# A nanobody at the strand edge of a DUF2007 protein

A lysine near the beginning of the target chain offered the starting nanobody three kinds of contact: a backbone hydrogen bond, a long side chain to lie against, and a positive charge. The target was a DUF2007 domain-containing protein from Gammaproteobacteria. All structures and binding effects described here were predicted by computation, and none was measured.

Target sequence: MLKFYEARDSLEARQLLDALDAHRIEATVLGDFLGGAAGELPAINFPWVWLINNDDLAAAQDVLDGFLASRGSLPRKGPWVCRSCGAEVDAGFDICWQCGKARQ

Starting nanobody: QVQLVESGGGSVQAGGSLRLSCAASGYTYSISNMGWFRQAPGKEREGVAALNTGSGSTYYADSVKGRFTVSLDNAKNTVYLQMNSLKPEDTALYYCAAGTAVDVDPLSPEYYRYWGQGTQVTVSA

Predicted complex (target, then binder):
């Protein structure tokens, strides 16, 4: 098994798992200690998508690129200015690199 | 979609220094490793140095340990390769690479999805 992609949340992990399954790539989500007890509620882990077969890595990377590209059509995330410390933060980050505060 | 742009290549004499830069842009949240690879004419591409972006752990090929240093500037989404005590054997096209997988060999190119175009380093005897 291969630790392939750290998802931002359980929804992203499930969506990527579905995309991999549609391309017949065996994968699972492992990740974490809150899945059973706290369940669906604010489990604050970063679940990992795992590939069952390491030989699927190249195909899985192609699926991931398509998956991430389709998400590029989500509401635009431009560069932003951290309201706490004034740092300019690249569009790709949801957390300020200078002070650690979240976007918005 | 991650884009990588290398810079800082050039020609130097043996014993000289160069600093390579690799600026990452796009959807960089998913990037867990960044690495430097090189390919000399007639040779296979080889891992030179790599860095885990979360833990800050660094990895080096034996041929460059003590001479090269990889580092990350979080402020600029930029990874650097400081190359000191350069030798003619270091002459190659140097590539920046980025990937999402962890707990893998960080100097193996198969774990890196995103690649720059490369920057040439030439070391004269």
């Amino acid at each position: 098994m291969l630790k392939f992609y750290e998802a931002r949340d359980s929804l992203e992990a499930r969506q990527l798992l579905d995309a991999l399954d549609a391309h017949r790539i065996e994968a699972t989500v492992l990740g974490d200690f809150l899945g059973g007890a706290a369940g669906e509620l604010p489990a604050i882990n970063f679940p990992w998508v795992w590939l069952i077969n390491n030989d699927d890595l190249a195909a899985a990377q192609d699926v991931l690129d398509g998956f991430l590209a389709s998400r590029g059509s989500l509401p635009r995330k431009g560069p932003w200015v951290c309201r706490s410390c004034g740092a300019e933060v690249d569009a790709g980050f949801d957390i300020c690199w200078q002070c650690g505060k979240a976007r918005q | 979609q991650v884009q990588l742009v290398e810079s800082g290549g050039g020609s130097v004499q043996a014993g000289g220094s160069l600093r390579l830069s690799c600026a990452a842009s796009g959807y960089t949240y998913s990037i867990s490793n960044m690495g430097w690879f090189r390919q000399a004419p007639g040779k296979e591409r080889e891992g030179v140095a790599a860095l885990n972006t979360g833990s800050g752990s660094t990895y080096y090929a034996d041929s460059v340990k003590g001479r090269f240093t990889v580092s990350l500037d979080n402020a600029k989404n930029t990874v650097y390769l400081q190359m000191n005590s350069l030798k003619p054997e270091d002459t190659a096209l140097y590539y920046c690479a980025a990937g999402t997988a962890v707990d893998v060999d960080p100097l193996s190119p198969e774990y890196y999805r995103y690649w720059g175009q490369g920057t040439q380093v030439t070391v004269s005897a």

Numbering is sequential along each chain and follows no antibody scheme. The binder's CDR3 loop ran along the target strand containing K3, F4 and Y5, then reached a helix bearing L57, Q61, D62 and D65. CDR1 met target Y5, R8 and L68. Each design was compared with its parent sequence, the best one found up to that point.

## 1. E110I+Y111E

E110I+Y111E, in CDR3, was disfavored by the calculation. Binder Y111 had rested against target L57, while E110 only grazed L57 and Q61. The variant could not be placed reliably. Putting a carboxylate beside a leucine plausibly cost nonpolar contact, although the two substitutions were not separated.

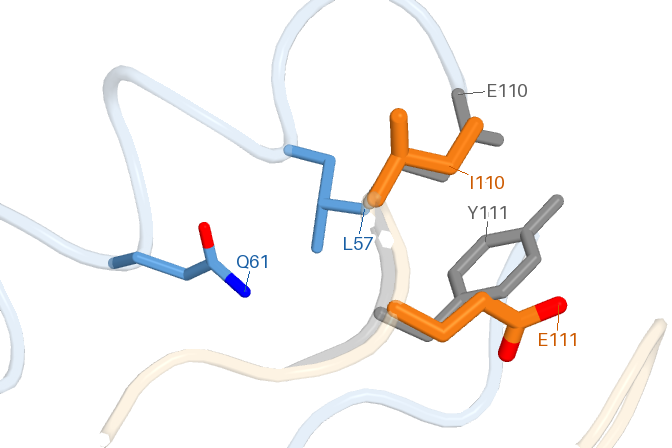
E110I+Y111E laid onto the parent pose near target L57 and Q61, with old side chains gray, new ones orange and target residues blue. Throughout, dashed lines are the polar contacts of just the one model drawn; only those that persist from model to model count as bonds in the text.

## 2. E110V+R113I

The calculation disfavored E110V+R113I. Binder R113 had lain against target Q61 and formed salt bridges with D62 and D65, whereas E110 was peripheral. No dependable arrangement emerged, but isoleucine cannot pair with those acidic side chains, making the lost charge a likely contributor.

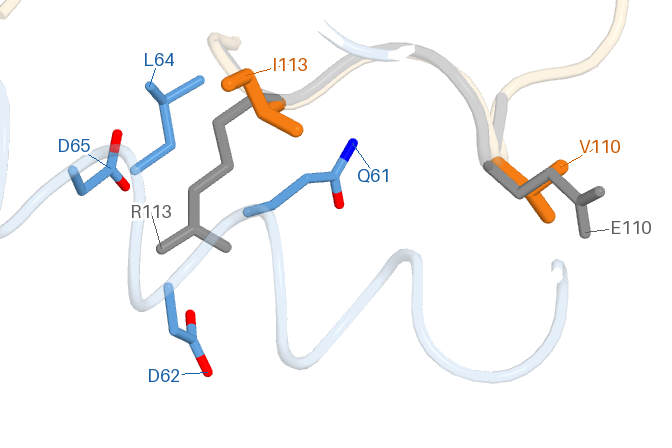
E110V+R113I superimposed on the parent pose, with target Q61, D62, L64 and D65.

## 3. Y27S+Y112I

Replacing two tyrosines through Y27S+Y112I was disfavored. In CDR1, Y27 had leaned on target L68; in CDR3, Y112 scarcely reached target Q61. The new contacts were uncertain. Either ring could have helped to position its loop.

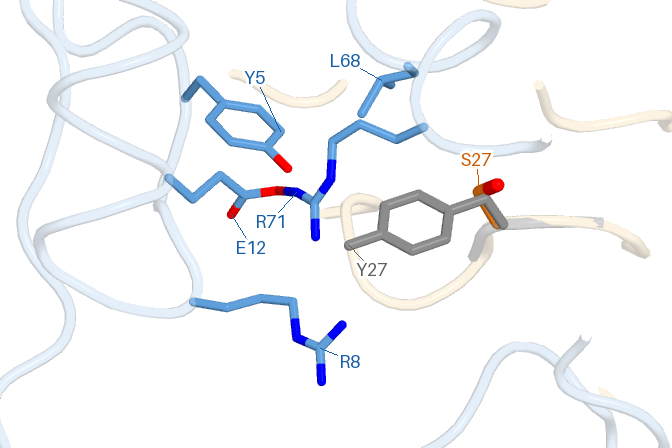
Y27S overlaid on the parent pose among target Y5, R8, E12, L68 and R71.

## 4. A101L

The single substitution A101L was disfavored by the calculation. This CDR3 alanine had sat against target F4, and the leucine variant had no convincing placement. A bulkier side chain may have kept the loop from lying close to the target strand.

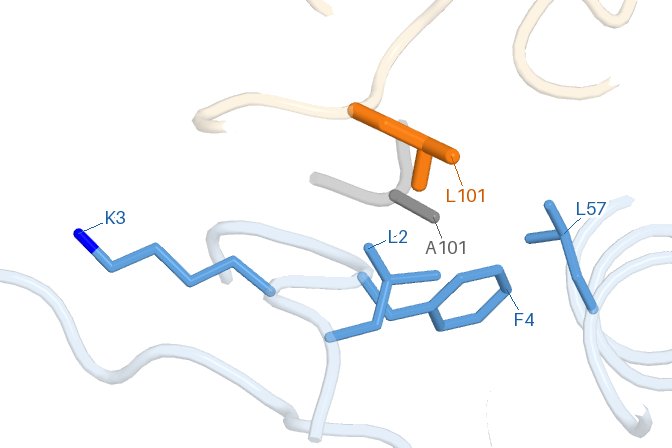
A101L beside target L2, K3, F4 and L57.

## 5. Y112F+R113K

Y112F+R113K was disfavored relative to the parent sequence. Binder Y112 had been marginal to the interface, but R113 had bridged target D62 and D65. Lysine keeps the charge without arginine's broad guanidinium group, which may span two carboxylates better. With the complex unresolved, loss of the tyrosine hydroxyl remained another explanation.

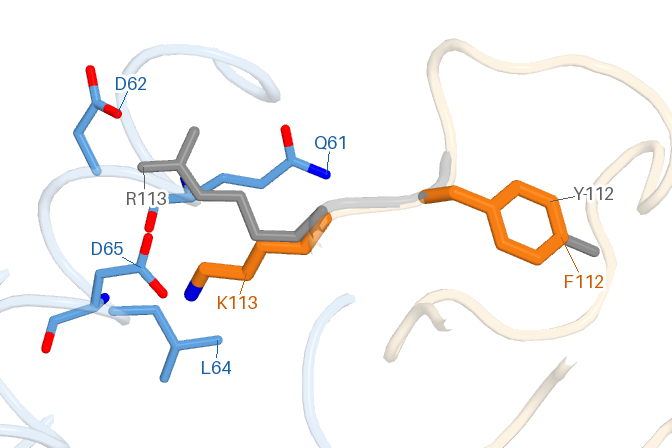
Y112F+R113K placed on the parent pose, with target Q61, D62, L64 and D65.

## 6. Y27F+Y111F

The calculation disfavored Y27F+Y111F. These binder tyrosines had contacted target L68 and L57, respectively, and the variant's position was unclear. Both rings were retained and neither hydroxyl had an identified hydrogen bond to the target, so the contacts did not explain the result.

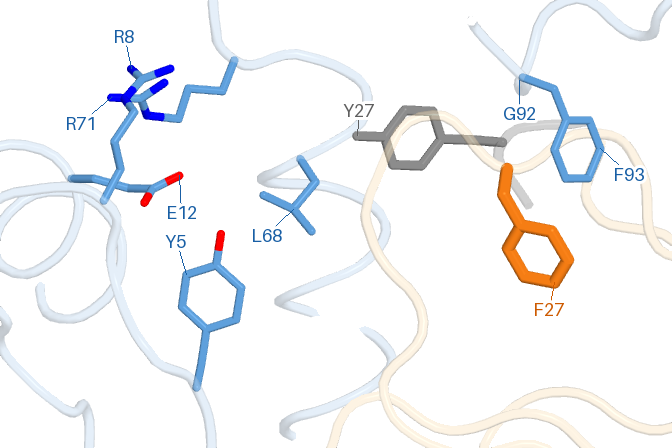
Y27F with target Y5, R8, E12, L68, R71, G92 and F93.

## 7. G26L+D103E

G26L+D103E was favored by the calculation and became the parent sequence. In CDR3, E103 kept the salt bridge to target K3 and also lay against that lysine, perhaps helped by its extra methylene. In CDR1, G26 had brushed target G92, while L26 found no stable partner.

The binder shifted, bringing its T28 against target L68 and giving its S30 a hydrogen bond to the backbone of target E6. Neither substitution could be credited alone.

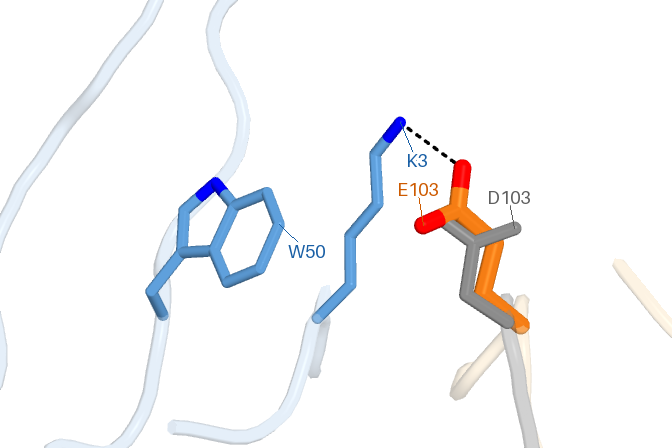
D103E next to target K3 and W50.

## 8. S30G+Y111R

S30G+Y111R was strongly disfavored. Binder S30 had hydrogen-bonded to target Y5 and the E6 backbone, while Y111 covered target L2 and L57. No trustworthy pose was obtained. Glycine may have loosened CDR1, and a charged arginine probably suited the two leucines less well than an aromatic ring.

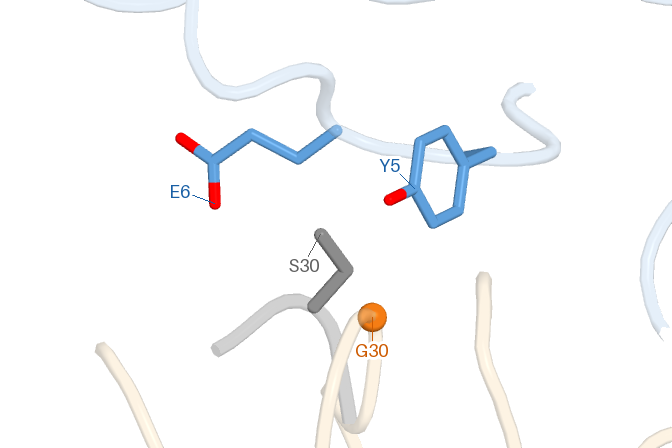
S30G mapped onto the parent pose beside target Y5 and E6.

## 9. S32N

The calculation was essentially indifferent to S32N, which was not kept. In CDR1, serine had hardly touched target W48; asparagine settled against it and hydrogen-bonded to target E6. As the binder moved, its Y29 replaced T28 on target L68, and its T100 lost contact with target L64. The gains and losses apparently canceled.

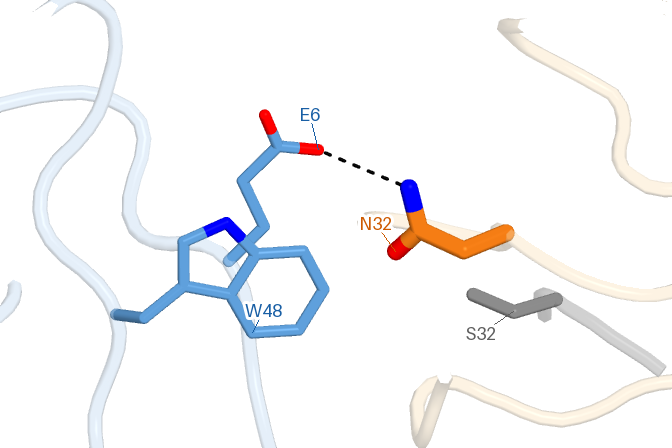
S32N with target E6 and W48.

## 10. Y112E

On its own, Y112E was heavily disfavored. Binder Y112 had made only glancing contact with target Q61, too little to explain the effect, and the variant lacked a reliable pose. The ring may have supported CDR3 internally, or an added negative charge may have been unwelcome near the acidic helix.

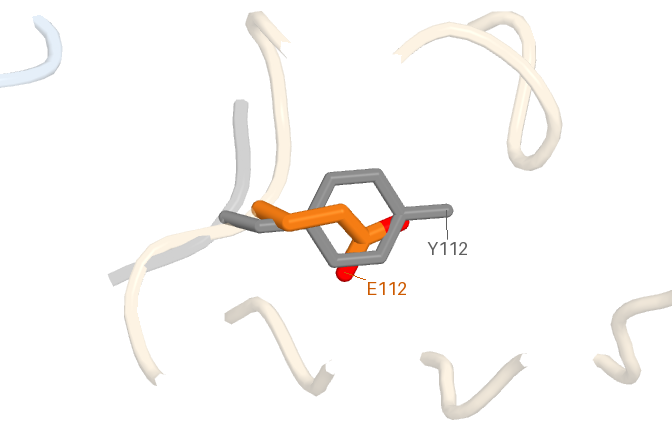
Y112E, with no target residue near enough to be drawn.

## 11. L26G

The reversion L26G was strongly disfavored by the calculation. Binder L26 had no persistent target contact, yet without it the complex became uncertain. Because E103 remained, this design showed that D103E alone did not reproduce the gain of design 7. Leucine may have acted indirectly, restraining CDR1 where glycine allowed flexibility.

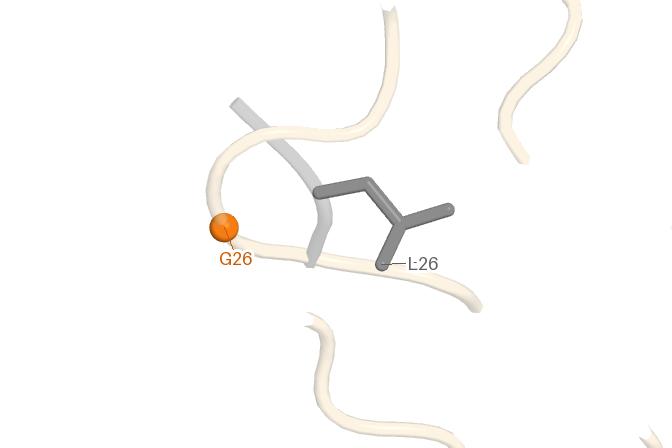
L26G laid onto the parent pose, with no target residue within drawing range.

## 12. A101G

The calculation strongly disfavored A101G. Binder A101 had shared a main-chain hydrogen bond with target F4; the glycine variant could not be positioned with confidence. Glycine can form the same bond, so the penalty may have come from greater flexibility or the missing methyl group. Together with design 4, this suggested a narrow size preference.

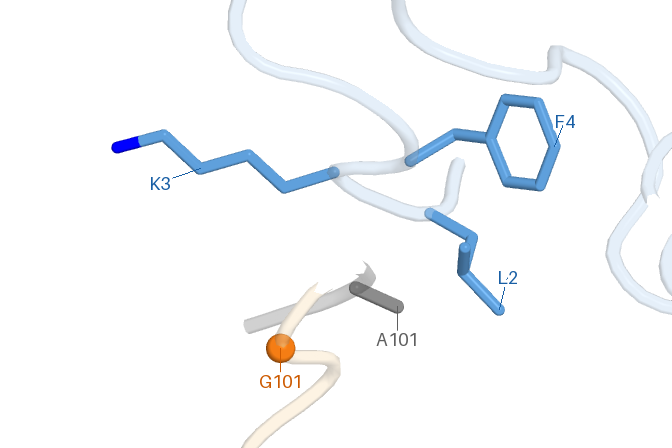
A101G overlaid on the parent pose along target L2, K3 and F4.

## 13. T28Y+S30M

T28Y+S30M was neither favored nor disfavored, and the parent sequence stayed. In a shifted pose, binder position 28 traded target L68 for L74 and P75. Binder M30 still lay against target Y5 but lacked serine's hydrogen bonds to Y5 and the E6 backbone. New nonpolar contact may have offset the lost polar bonds.

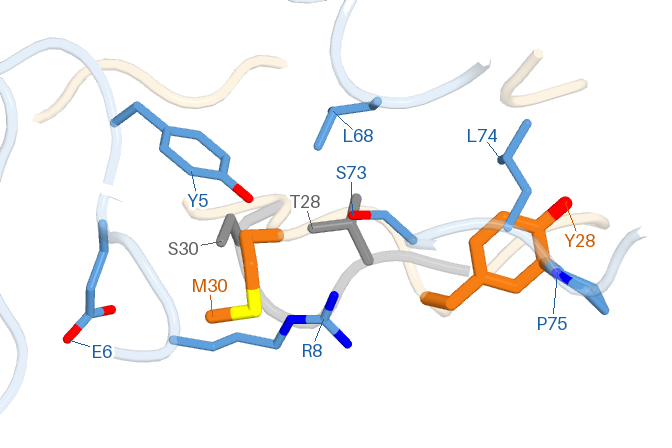
T28Y+S30M amid target Y5, E6, R8, L68, S73, L74 and P75.

## 14. Y29H+V102A

The calculation favored Y29H+V102A, and both substitutions were carried forward. In CDR1, Y29 had only skimmed target R8, whereas H29 rested on target P75. In CDR3, A102 preserved valine's backbone hydrogen bond with target K3 and its packing against K3 and W48.

The pose moved, and binder T28 left target L68. The histidine contact or an easier fit of alanine against the strand could have accounted for the gain.

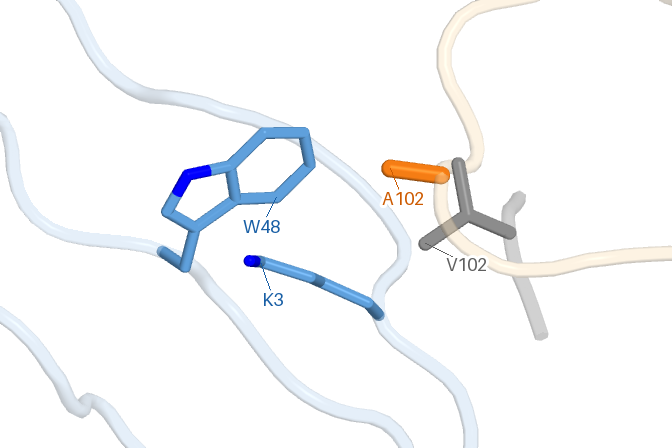
V102A against target K3 and W48.

## 15. T53V

T53V, in CDR2, was favored by the calculation and entered the parent sequence. Neither threonine nor valine held a steady target contact. The binder nevertheless repositioned, with its H29 gaining contact with target L68 and its S30 with target E6. Exchanging a hydroxyl for a methyl may have altered packing within the nanobody and so adjusted CDR1.

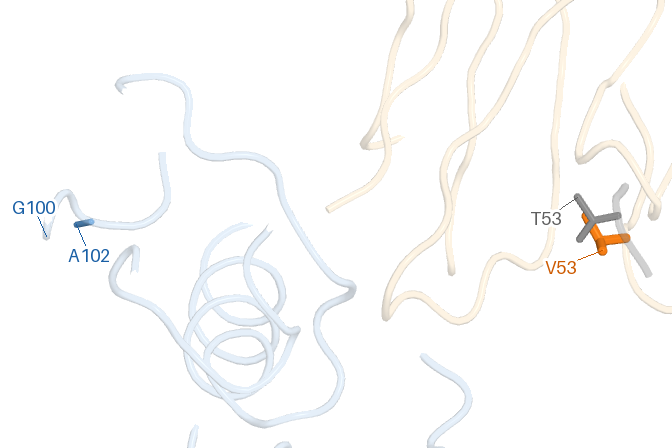
Binder substitution T53V, with the target's G100 and A102.

## 16. A101L+Y112L

A101L+Y112L was disfavored. Binder L101 reached target F4 and L57 but lost alanine's backbone hydrogen bond to F4, and L112 gave up tyrosine's faint contact with target Q61. In the altered pose, binder H29 replaced S30 against target Y5, while V104 and Y111 both left target L2. Leucine's added packing seemed a poor exchange for close strand pairing, though Y112L may have contributed.

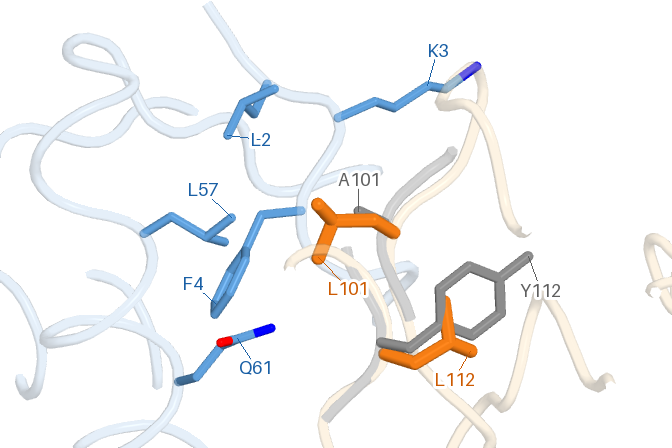
A101L+Y112L with target L2, K3, F4, L57 and Q61.

## 17. S30T+I31L

The calculation disfavored the CDR1 pair S30T+I31L. Binder S30 had nestled against target Y5 and E6 and bonded to the E6 backbone; after a shift, T30 barely reached Y5. Binder position 31 had no lasting target contact in either form. Threonine's branching may have hindered the approach, or leucine may have reshaped the loop.

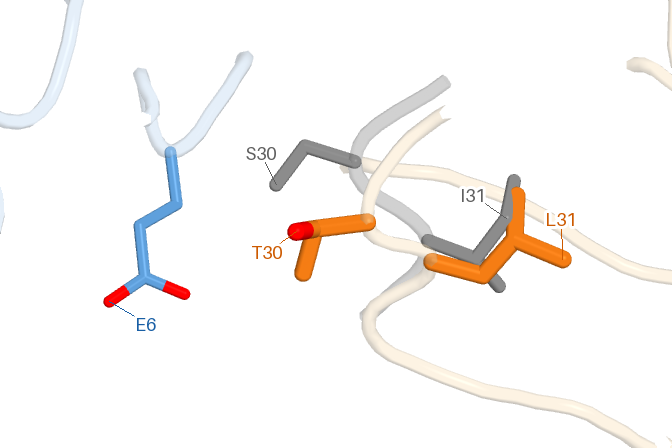
S30T+I31L near target E6, with the parent binder laid onto the new pose.

## 18. N52Y+A101L

N52Y+A101L was disfavored by a wide margin. Position 52 in CDR2 had no stable target partner before or after. Binder L101 again exchanged the backbone bond to target F4 for packing against F4 and L57. With the shift, binder V104 and Y111 lost target L2, and R113 lost its packing against target D62. The recurring pattern implicated leucine, although tyrosine may have added an indirect cost.

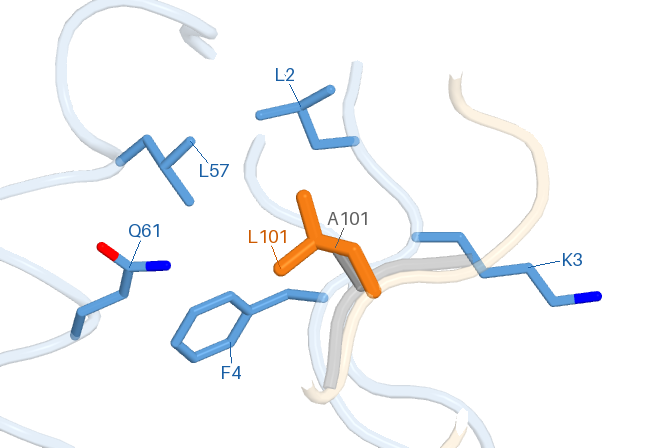
A101L among target L2, K3, F4, L57 and Q61.

## 19. T100P+E110L

The calculation strongly disfavored T100P+E110L. Binder T100 had hydrogen-bonded to the backbone of target F4 and lain against Y5, while E110 only grazed target L57 and Q61. No credible pose was found. Proline lacks both a hydroxyl and an amide hydrogen and constrains the backbone, so it may have disrupted the strand contact, but its effect was not isolated.

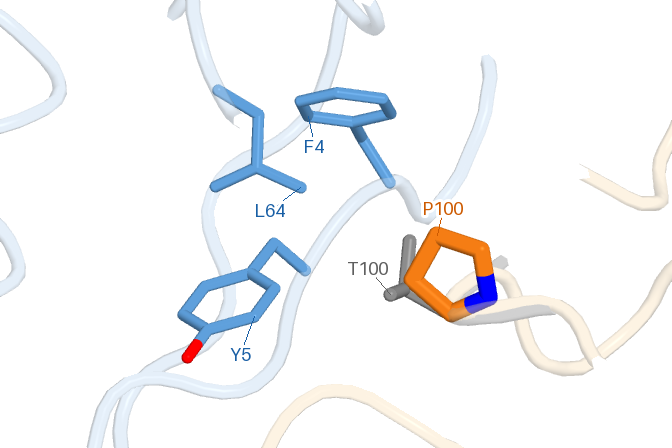
T100P superimposed on the parent pose beside target F4, Y5 and L64.

## What the target asked of a binder

The best sequence was design 15, which carried G26L+Y29H+T53V+V102A+D103E. The calculation strongly favored it over the starting nanobody, and its interface was predicted with moderate confidence.

Final nanobody: QVQLVESGGGSVQAGGSLRLSCAASLYTHSISNMGWFRQAPGKEREGVAALNVGSGSTYYADSVKGRFTVSLDNAKNTVYLQMNSLKPEDTALYYCAAGTAAEVDPLSPEYYRYWGQGTQVTVSA

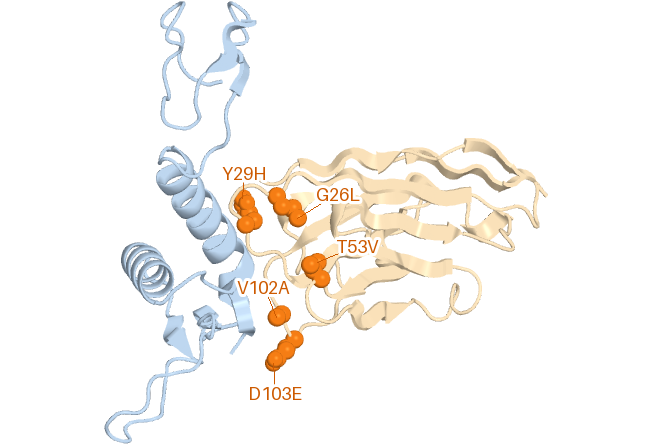
The whole final complex, with the target pale blue, the binder pale orange and side chains that differ from the start shown as orange spheres.

The predictions favored a CDR3 that paired closely with the target strand. Binder T100 and A101 hydrogen-bonded to the backbone of target F4, and binder A102 to that of K3. This stretch was best served by threonine at 100, alanine at 101, a small nonpolar residue at 102 and an acidic residue at 103 to meet the lysine. Beyond it, binder V104 and aromatic Y111 covered target L2, with Y111 also reaching L57. On the acidic helix, binder R113 bridged target D62 and D65, and binder Y114 hydrogen-bonded to D65.

In CDR1, the preferred design set H29 against target L68 and a small, polar S30 against target Y5 and E6, although methionine was tolerated at 30 alongside T28Y. Binder L26, V53 and Y112 mattered despite little or no target contact, possibly by shaping the loops.

The predictions argued directly against glycine at binder position 26, glycine or leucine at 101, and glutamate at 112. Paired substitutions gave less certain warnings against proline at 100, a charge at 111 and replacement of R113.